The target is a UDP-glycosyltransferase domain-containing protein from the NPAAA clade, possibly a single domain of it.

Target sequence: MILEHSSVGCFVTHCGAGSLTEGLINTCQMVLMPHLDSDHIINAKIMGRGLKVGVEVKKGQEDGLFTKESICEAVKTVMDDENEIGREVRTNHEKMRNLLLSHDFESSCVDGFCDKLQELVR

Starting minibinder sequence: PSFAERILAQADRLRRVARRDDLSPETKSRRLGEVLLQIARLLADRKEREEDPEEVIEVGRSAGVLFLELAVRYGPSPYDQEILEALAPFN

The two are predicted to dock like this:
């Protein structure tokens, strides 16, 4: 599924690899609402806390469930031009998108990185 | 072994695993993640010890990009949280 509409500006993802791939190379912002399995939860942490290229939806303290209000809060955070967290996330997303689109898919992102390691220690 | 020797050894490991075409995505993610974690820790330790870490910081940022590319291509690894922790100083 195409994860963006020009009028929406963001999309909510369950943090599967395919959905995250589309979100990273697209202009829409990511709202991270992982499925309740360890892989999707880890993916959400990577994107939201580690790389800060999306905003995680908060779970209810007592029931551990995502709510309409929590989803709306995450959307407002990532889309509000005046929100400091949102600005950071949108900036990081744009940088990451540009880097990913600039890489030769067949080559060898690993080879390019290894070249940088070799240059670092020359 | 020196920093250089450790980095070059891990770069060789990374290339060897990446070039395997007989591994499942899960196995590739695990093995690449393990090597990337070692590299991230070496870079983080080097950054902490140096006064002019510009080159180390740039390579650390590139490790973050590689981490994301591998996660997209092969899915998560068991080492992802540790990698993120080691790379945090480079964001």
């Amino acid at each position: 599924m195409i994860l963006e509409h020009s009028s929406v500006g963001c999309f909510v993802t369950h943090c599967g690899a395919g959905s995250l791939t589309e979100g990273l190379i697209n202009t829409c912002q990511m709202v991270l609402m992982p499925h309740l399995d360890s892989d999707h939860i880890i993916n959400a942490k990577i994107m939201g806390r580690g790389l800060k290229v999306g905003v995680e939806v908060k779970k209810g303290q007592e029931d551990g469930l995502f709510t309409k209000e929590s989803i709306c809060e995450a959307v407002k955070t990532v889309m509000d031009d005046e929100n400091e967290i949102g600005r950071e996330v949108r900036t990081n997303h744009e940088k990451m998108r540009n880097l990913l689109l600039s890489h030769d898919f067949e080559s060898s992102c690993v080879d390019g990185f290894c070249d940088k390691l070799q240059e670092l220690v020359r | 072994p020196s920093f250089a020797e450790r980095i070059l050894a891990q770069a060789d490991r990374l290339r060897r695993v990446a070039r395997r075409d007989d591994l499942s995505p899960e196995t590739k993610s695990r093995r690449l993640g393990e090597v990337l974690l070692q590299i991230a820790r070496l870079l983080a330790d080097r950054k902490e010890r140096e006064e002019d870490p510009e080159e180390v910081i740039e390579v650390g940022r590139s490790a973050g990009v590689l981490f994301l590319e591998l996660a997209v291509r092969y899915g998560p690894s068991p080492y992802d949280q540790e990698i993120l922790e080691a790379l945090a100083p480079f964001n």

All structures and changes in binding described here come from computational prediction, and none has been measured in the laboratory.

The first step mutates binder Ser62 to Glu and Val72 to Lys, both in helix 3. The result ranks about level with the starting design, which remains the reference, the best design so far and the basis for the next step. Ser62 lies against target Phe113 and forms a hydrogen bond to target Lys116. Glutamate touches both residues, but loses the hydrogen bond and makes no salt bridge in its place, despite its complementary charge. Lys72 rests on target Thr21, as the valine did, so both new side chains keep the old partners.

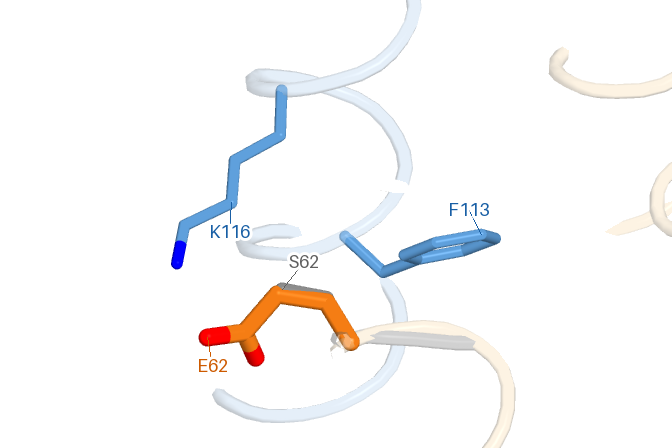
Ser62 to Glu beside target Phe113 and Lys116, with the old side chain in gray, the new one in orange and target residues in blue. Dashes in these pictures mark polar contacts in a single prediction; a bond that most other predictions lack is treated as absent in the text.

Step 2 changes binder Val35 to Ala in helix 2 and Val65 to Pro in helix 3, with no appreciable effect on predicted binding. Position 35 makes no lasting contact with the target in either form. Val65 only grazes target Met96 and Leu99, whereas proline, a residue that tends to distort helices, sits more firmly against them. Elsewhere, binder Leu36 and Leu43 reach target Phe113 and Leu117, respectively, but binder Leu14 leaves target Val110, and binder Ser62 loses both its contact with Phe113 and its hydrogen bond. The gains and losses may cancel, and the reference stands.

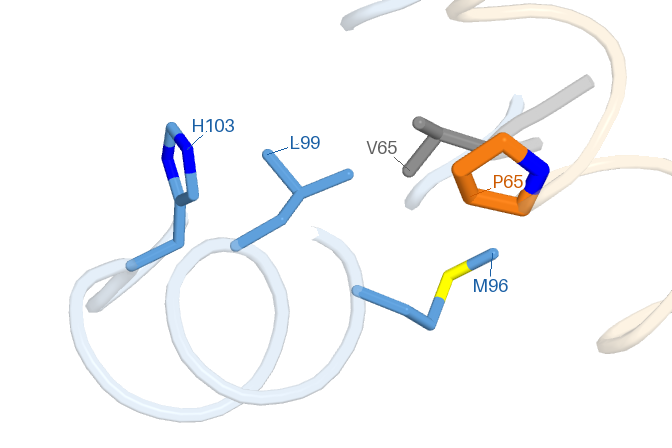
Val65 to Pro, with target Met96, Leu99 and His103.

In step 3, binder Glu48 to Ala leaves the ranking essentially unchanged. Neither side chain at this helix 2 position engages the target. Removing a charge away from the interface apparently matters little, and the mutation is not kept.

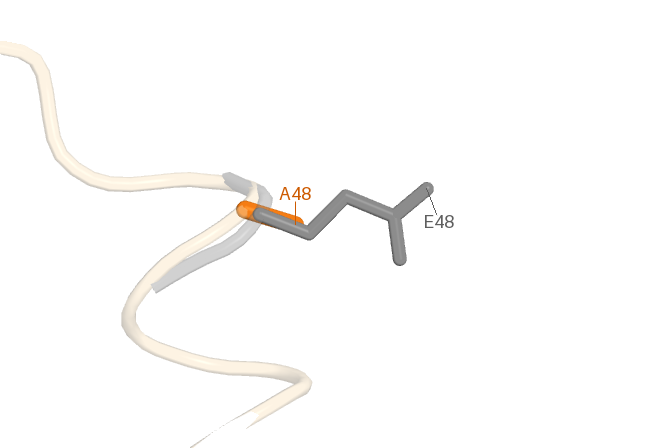
Glu48 to Ala, with no target residue near enough to be drawn.

Step 4, binder Val65 to Ile, is also predicted to be neutral. Valine brushes target Met96 and Leu99, and isoleucine brushes only Leu99. An extra methylene group is useful mainly when it can be buried, and in this pose it seems to find little surface to cover. The reference keeps valine.

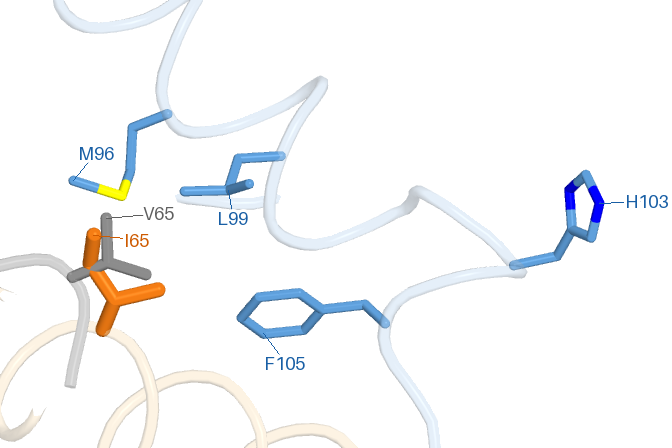
Val65 to Ile, with target Met96, Leu99, His103 and Phe105.

Mutating binder Ala71 to Phe in step 5 gives a design that ranks alongside the reference. The alanine, in helix 3, has no consistent target partner, while the aromatic ring reaches target Leu20 and Met47. However, binder Leu68 loses its own contact with Met47. One hydrophobic contact may simply have replaced another, and the mutation is not adopted.

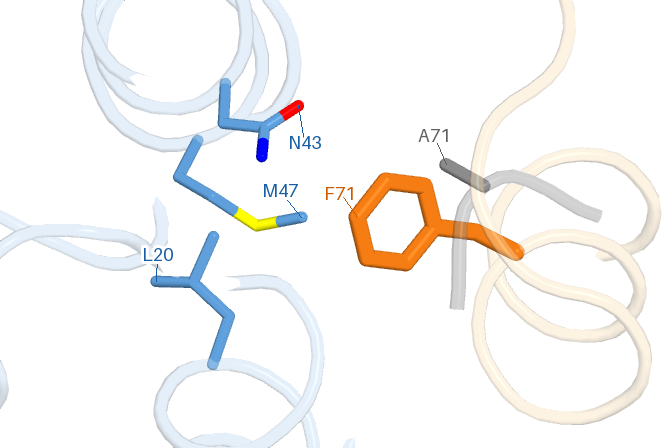
Ala71 to Phe, with target Leu20, Asn43 and Met47.

Step 6 takes binder Phe3 to Tyr, near the start of helix 1, and predicted binding holds steady. Phenylalanine covers target Leu120 and Val121, at the end of the target chain. Tyrosine retains only Val121, while binder Glu55 moves against Leu120. This edge of the interface appears to tolerate the added hydroxyl without benefiting from it, so Phe3 stays.

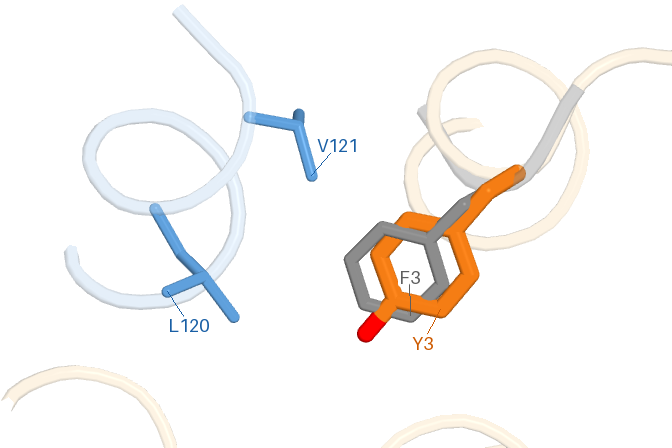
Phe3 to Tyr, with target Leu120 and Val121.

In step 7, binder Phe3 to Asp likewise makes little difference to the ranking. The short, charged side chain gives up both target Leu120 and Val121. Binder Arg46 and Glu55 now lie against Leu120, and binder Leu43 meets target Leu117, which may compensate for the missing ring. The starting design is still the reference.

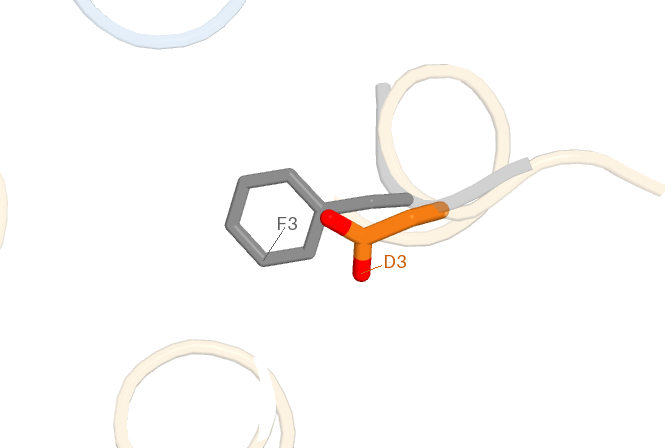
Phe3 to Asp, with no target residue within drawing range.

Step 8 mutates binder Glu69 to Leu, in helix 3, and is predicted to improve binding by a large margin. The glutamate lies against target Leu100 and Cys109, in largely nonpolar surroundings, with no salt bridge or hydrogen bond to the target. Leucine instead nestles among target Met96, Leu100 and Phe105. Burying a carboxylate strips away its water, a cost that needs polar partners to repay it. The likely explanation is therefore twofold: the mutation removes a poorly matched charge and supplies a hydrocarbon side chain suited to the pocket. This design becomes the reference.

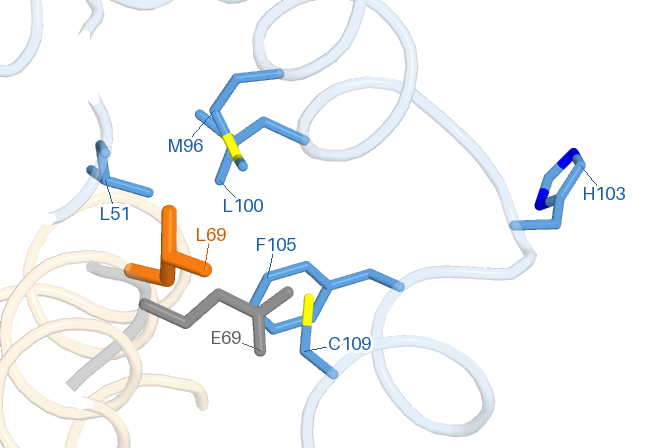
Glu69 to Leu, with target Leu51, Met96, Leu100, His103, Phe105 and Cys109.

Binder Lys28 to Gln, in step 9, ranks lower than the new reference. In that reference, Lys28 extends from helix 2 to form a salt bridge with target Glu106. Glutamine is shorter and uncharged, and it makes no stable contact with the target. The lost ion pair probably accounts for the decline, so lysine is retained. Taken with the previous step, this suggests that the value of a charge depends on whether it has a partner.

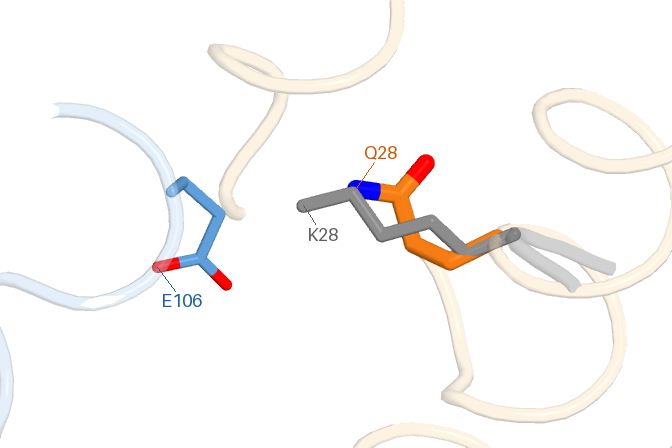
Lys28 to Gln, with target Glu106.

Step 10 combines binder Phe67 to His with Val72 to Asn, and the pair is predicted to impair binding. Position 67 stays clear of the target with either ring. Val72, which in this reference touches both target Thr21 and Leu100, gives way to an asparagine that contacts and hydrogen bonds to Thr21 but misses Leu100. A polar amide may be a poor exchange for that nonpolar contact, though histidine could also disturb the binder's own packing. The two effects cannot be separated, and both mutations are dropped.

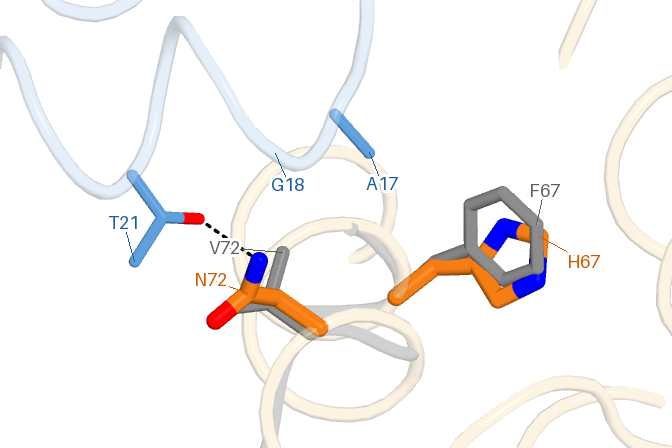
Val72 to Asn and Phe67 to His, with target Ala17, Gly18 and Thr21.

In step 11, binder Ala18 to Val in helix 1 and Val56 to Phe in helix 3 together lower the ranking. Ala18 touches target Val110, and valine extends this contact to target Glu106 and Ser107. Phe56 presses on target Leu120, which Val56 hardly reached. Binder Arg73 also comes to lie against Glu106, but binder Phe3 loses Leu120, binder Leu14 loses Val110, and binder Tyr74 loses its hydrogen bond to Glu106. The bulkier residues seem to displace neighbors that were already well placed. Which is responsible is unclear, and neither is kept.

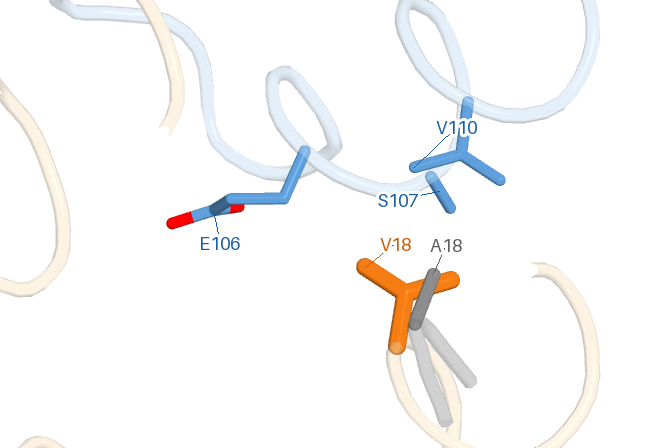
Ala18 to Val, with target Glu106, Ser107 and Val110.

Step 12, binder Val72 to Ile with Leu84 to Phe, produces no clear shift in predicted binding. Isoleucine preserves the contacts with target Thr21 and Leu100. In helix 4, Phe84 keeps the leucine's partners, target Asp39 and Ile42, and adds target Ser38. Binder Leu69, meanwhile, loses contact with Leu100. Any benefit from the extra surface may be offset by that loss, and the reference is unchanged.

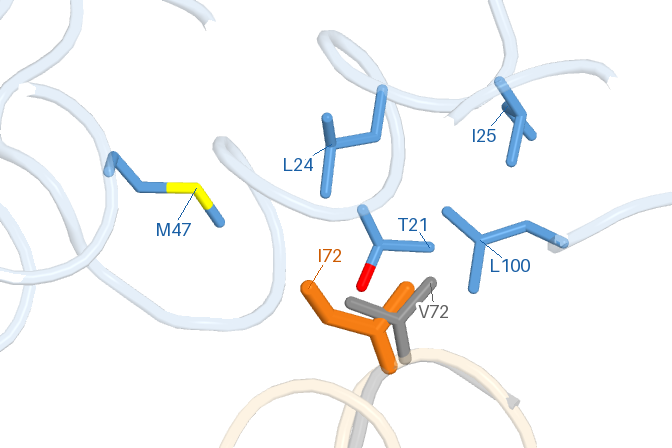
Val72 to Ile, with target Thr21, Leu24, Ile25, Met47 and Leu100.

Step 13 pairs binder Val72 to Ile with Phe3 to Met, and this design ranks lower. Ile72 now touches target Thr21 but not Leu100, and Met3 holds neither target Leu120 nor Val121. Binder Arg46 moves against Leu120 and hydrogen bonds to its backbone, while binder Leu43 reaches target Leu117. Because earlier steps tolerated both the loss of Phe3 and an isoleucine at 72, in other combinations, the contacts do not single out a cause. Both mutations are discarded.

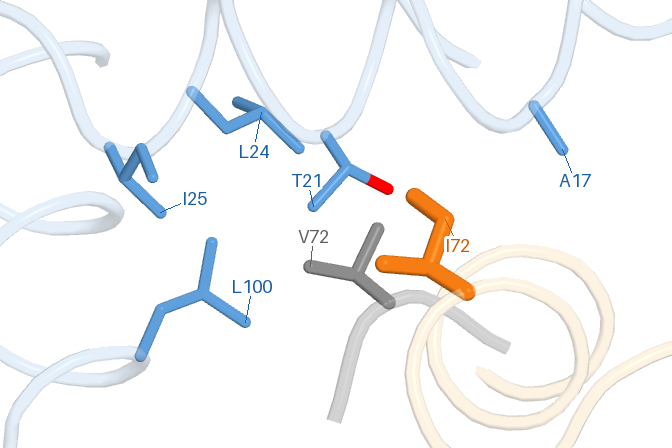
Val72 to Ile, with target Ala17, Thr21, Leu24, Ile25 and Leu100.

With binder Ile39 to Met, step 14 is predicted to bind about as well as the reference. Both side chains reach from helix 2 to target Phe113 and Leu117. This patch seems to accept a flexible hydrophobic residue as readily as a branched one, and isoleucine stays.

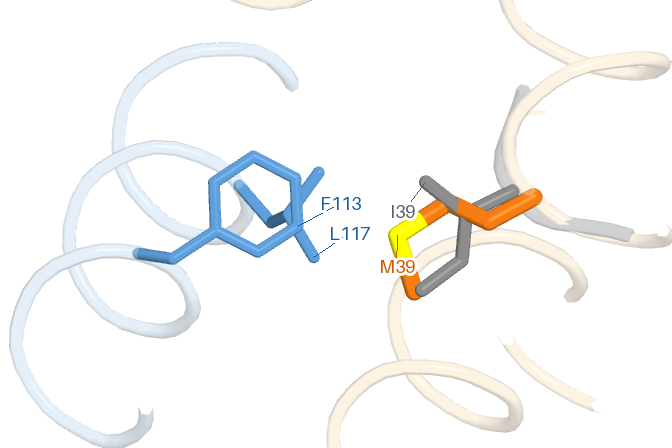
Ile39 to Met, with target Phe113 and Leu117.

Step 15 changes binder Ile7 to Leu in helix 1, without noticeably moving the ranking. Isoleucine spans target Leu117 and Val121, and its isomer touches only Leu117. Val121 lies at the tip of the target helix, where an individual contact appears to count for little. The mutation is not carried forward.

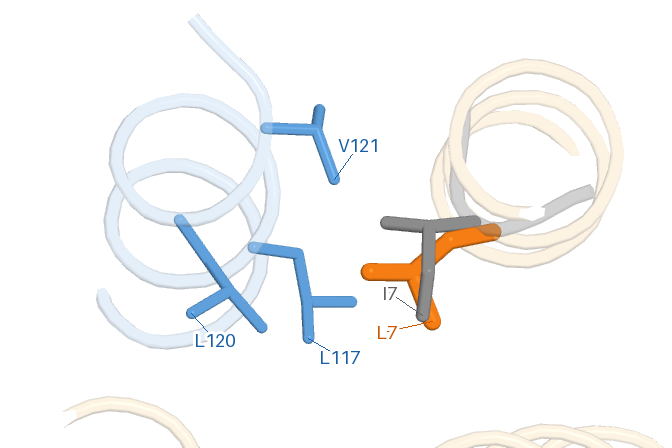
Ile7 to Leu, with target Leu117, Leu120 and Val121.

Predicted binding is impaired in step 16, which mutates binder Val72 to Leu. Valine touches target Thr21 and Leu100, whereas leucine keeps Thr21 and turns toward target Ala17 and Leu20. Binder Leu69 also loses Leu100, and the salt bridge from binder Arg73 to target Glu106 breaks. The longer side chain plausibly wedges this part of helix 3 away from its partners, at a cost its new contacts do not recover. The reference keeps Val72.

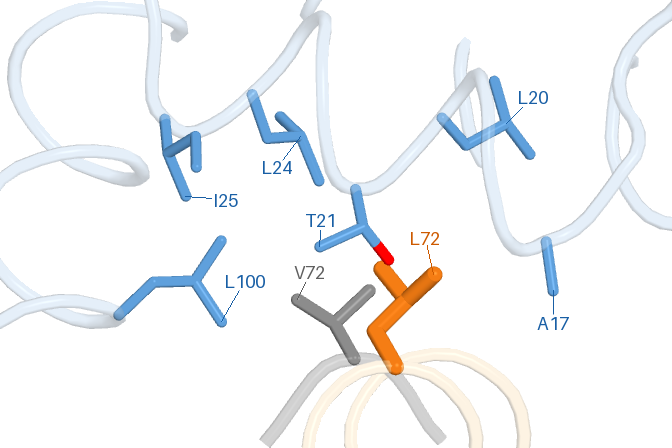
Val72 to Leu, with target Ala17, Leu20, Thr21, Leu24, Ile25 and Leu100.

In step 17, binder Val56 to Ser ranks much the same as the reference. Valine and serine both make only glancing contact with target Leu120, so the change in polarity probably has little bearing on the interface. The mutation is set aside.

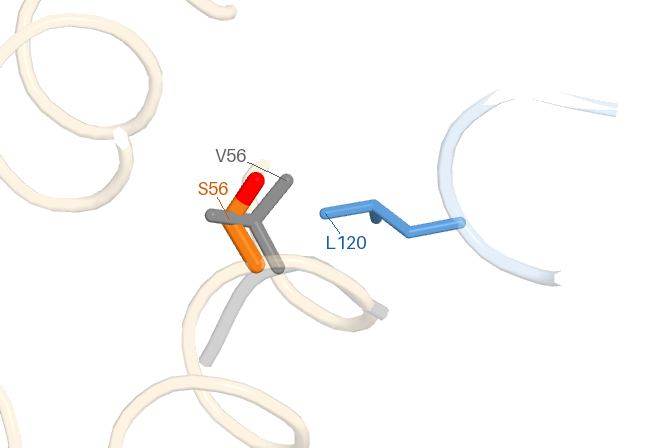
Val56 to Ser, with target Leu120.

Step 18, binder Val72 to Ala, is predicted to improve binding. Although smaller, alanine still touches both target Thr21 and Leu100. In addition, binder Tyr74 settles against target Phe105, and the backbone of binder Asn91 forms a hydrogen bond with target Lys45. A methyl group may let the helix seat more closely, and alanine also favors helical structure more than valine does. The larger residues tried here were at best neutral, including lysine before Leu69 was introduced, which is consistent with a site where bulk brings no advantage. The design with Leu69 and Ala72 becomes the reference.

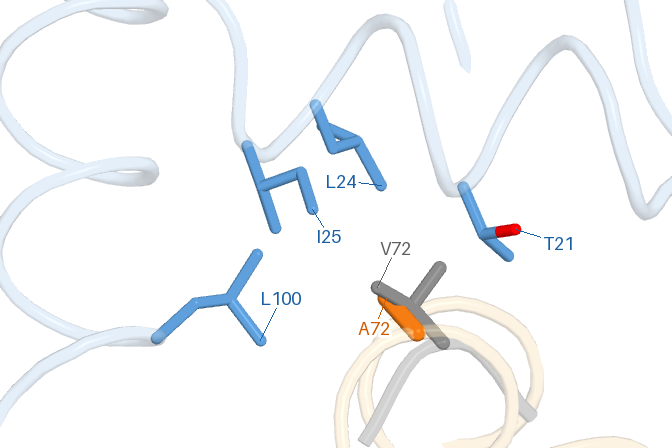
Val72 to Ala, with target Thr21, Leu24, Ile25 and Leu100.

Step 19 introduces binder Val65 to Ile and Ala71 to Phe together, and the design ranks higher. In the current reference, Val65 lies against target Gly50 and Leu51, rather than the Met96 and Leu99 it grazed at the start. Isoleucine keeps these partners and adds target Ile46. Ala71 only skims target Thr21, while Phe71 rests on target Ala17, and binder Asn91 gains contact with target Ile42. Each mutation was neutral alone in the starting design, where it met different target residues. The intervening mutations may have repositioned helix 3 so that the added bulk is useful, but the gain cannot be assigned to either residue alone. Both are kept.

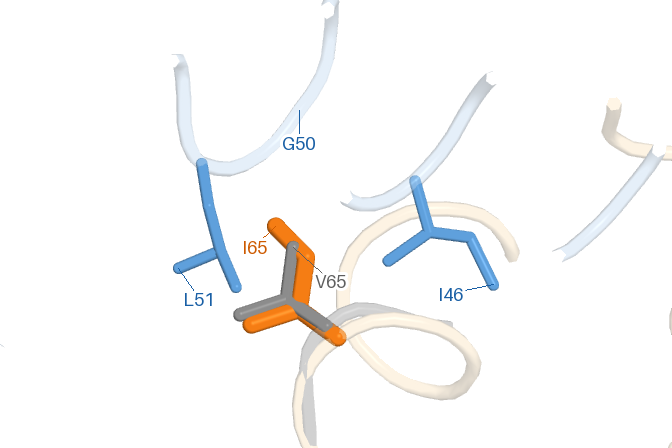
Val65 to Ile, with target Ile46, Gly50 and Leu51.

This last reference is the best design overall. It carries Val65 to Ile, Glu69 to Leu, Ala71 to Phe and Val72 to Ala, all in helix 3. It ranks far higher than the starting design, and its interface is predicted with confidence.

Final minibinder sequence: PSFAERILAQADRLRRVARRDDLSPETKSRRLGEVLLQIARLLADRKEREEDPEEVIEVGRSAGILFLLLFARYGPSPYDQEILEALAPFN

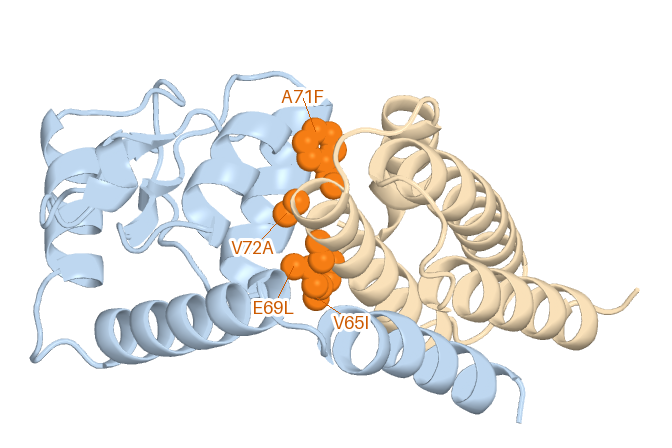
The whole final complex, with the target in pale blue, the binder in pale orange and the side chains that differ from the start as orange spheres.

The predictions favor a binder that covers the nonpolar face of the target's C-terminal helix, from Val110 through Phe113, Cys114 and Leu117 to Val121. Binder Ile7, Leu8, Ala11, Leu14, Ile39, Val59, Ala63 and Leu66 provide this cover, and the conservative hydrophobic swaps at 7 and 39 are tolerated. Next to it, the pocket formed by target Met96, Leu100, Phe105 and Cys109 favors a hydrophobic residue at binder position 69, where leucine gives the largest predicted gain. Position 72 does best with a small side chain against target Thr21 and Leu100. With those in place, the larger hydrophobic pair Ile65 and Phe71 is favored, extending the interface to target Ile46 and Ala17, while binder Leu68 lies against target Asn43, Ile46 and Met47.

Positive charges suit the acidic border of this surface. Binder Lys28 and Arg73 pair with target Glu106, which also accepts a hydrogen bond from binder Tyr74. Binder Arg15 pairs with target Asp111 and Asp115, and binder Arg19 with Asp111, although of these charges only Lys28 was tested by mutation. The predictions disfavor an unpaired charge at position 69, loss of the charge at 28, leucine at 72, and added bulk at 18 and 56 together.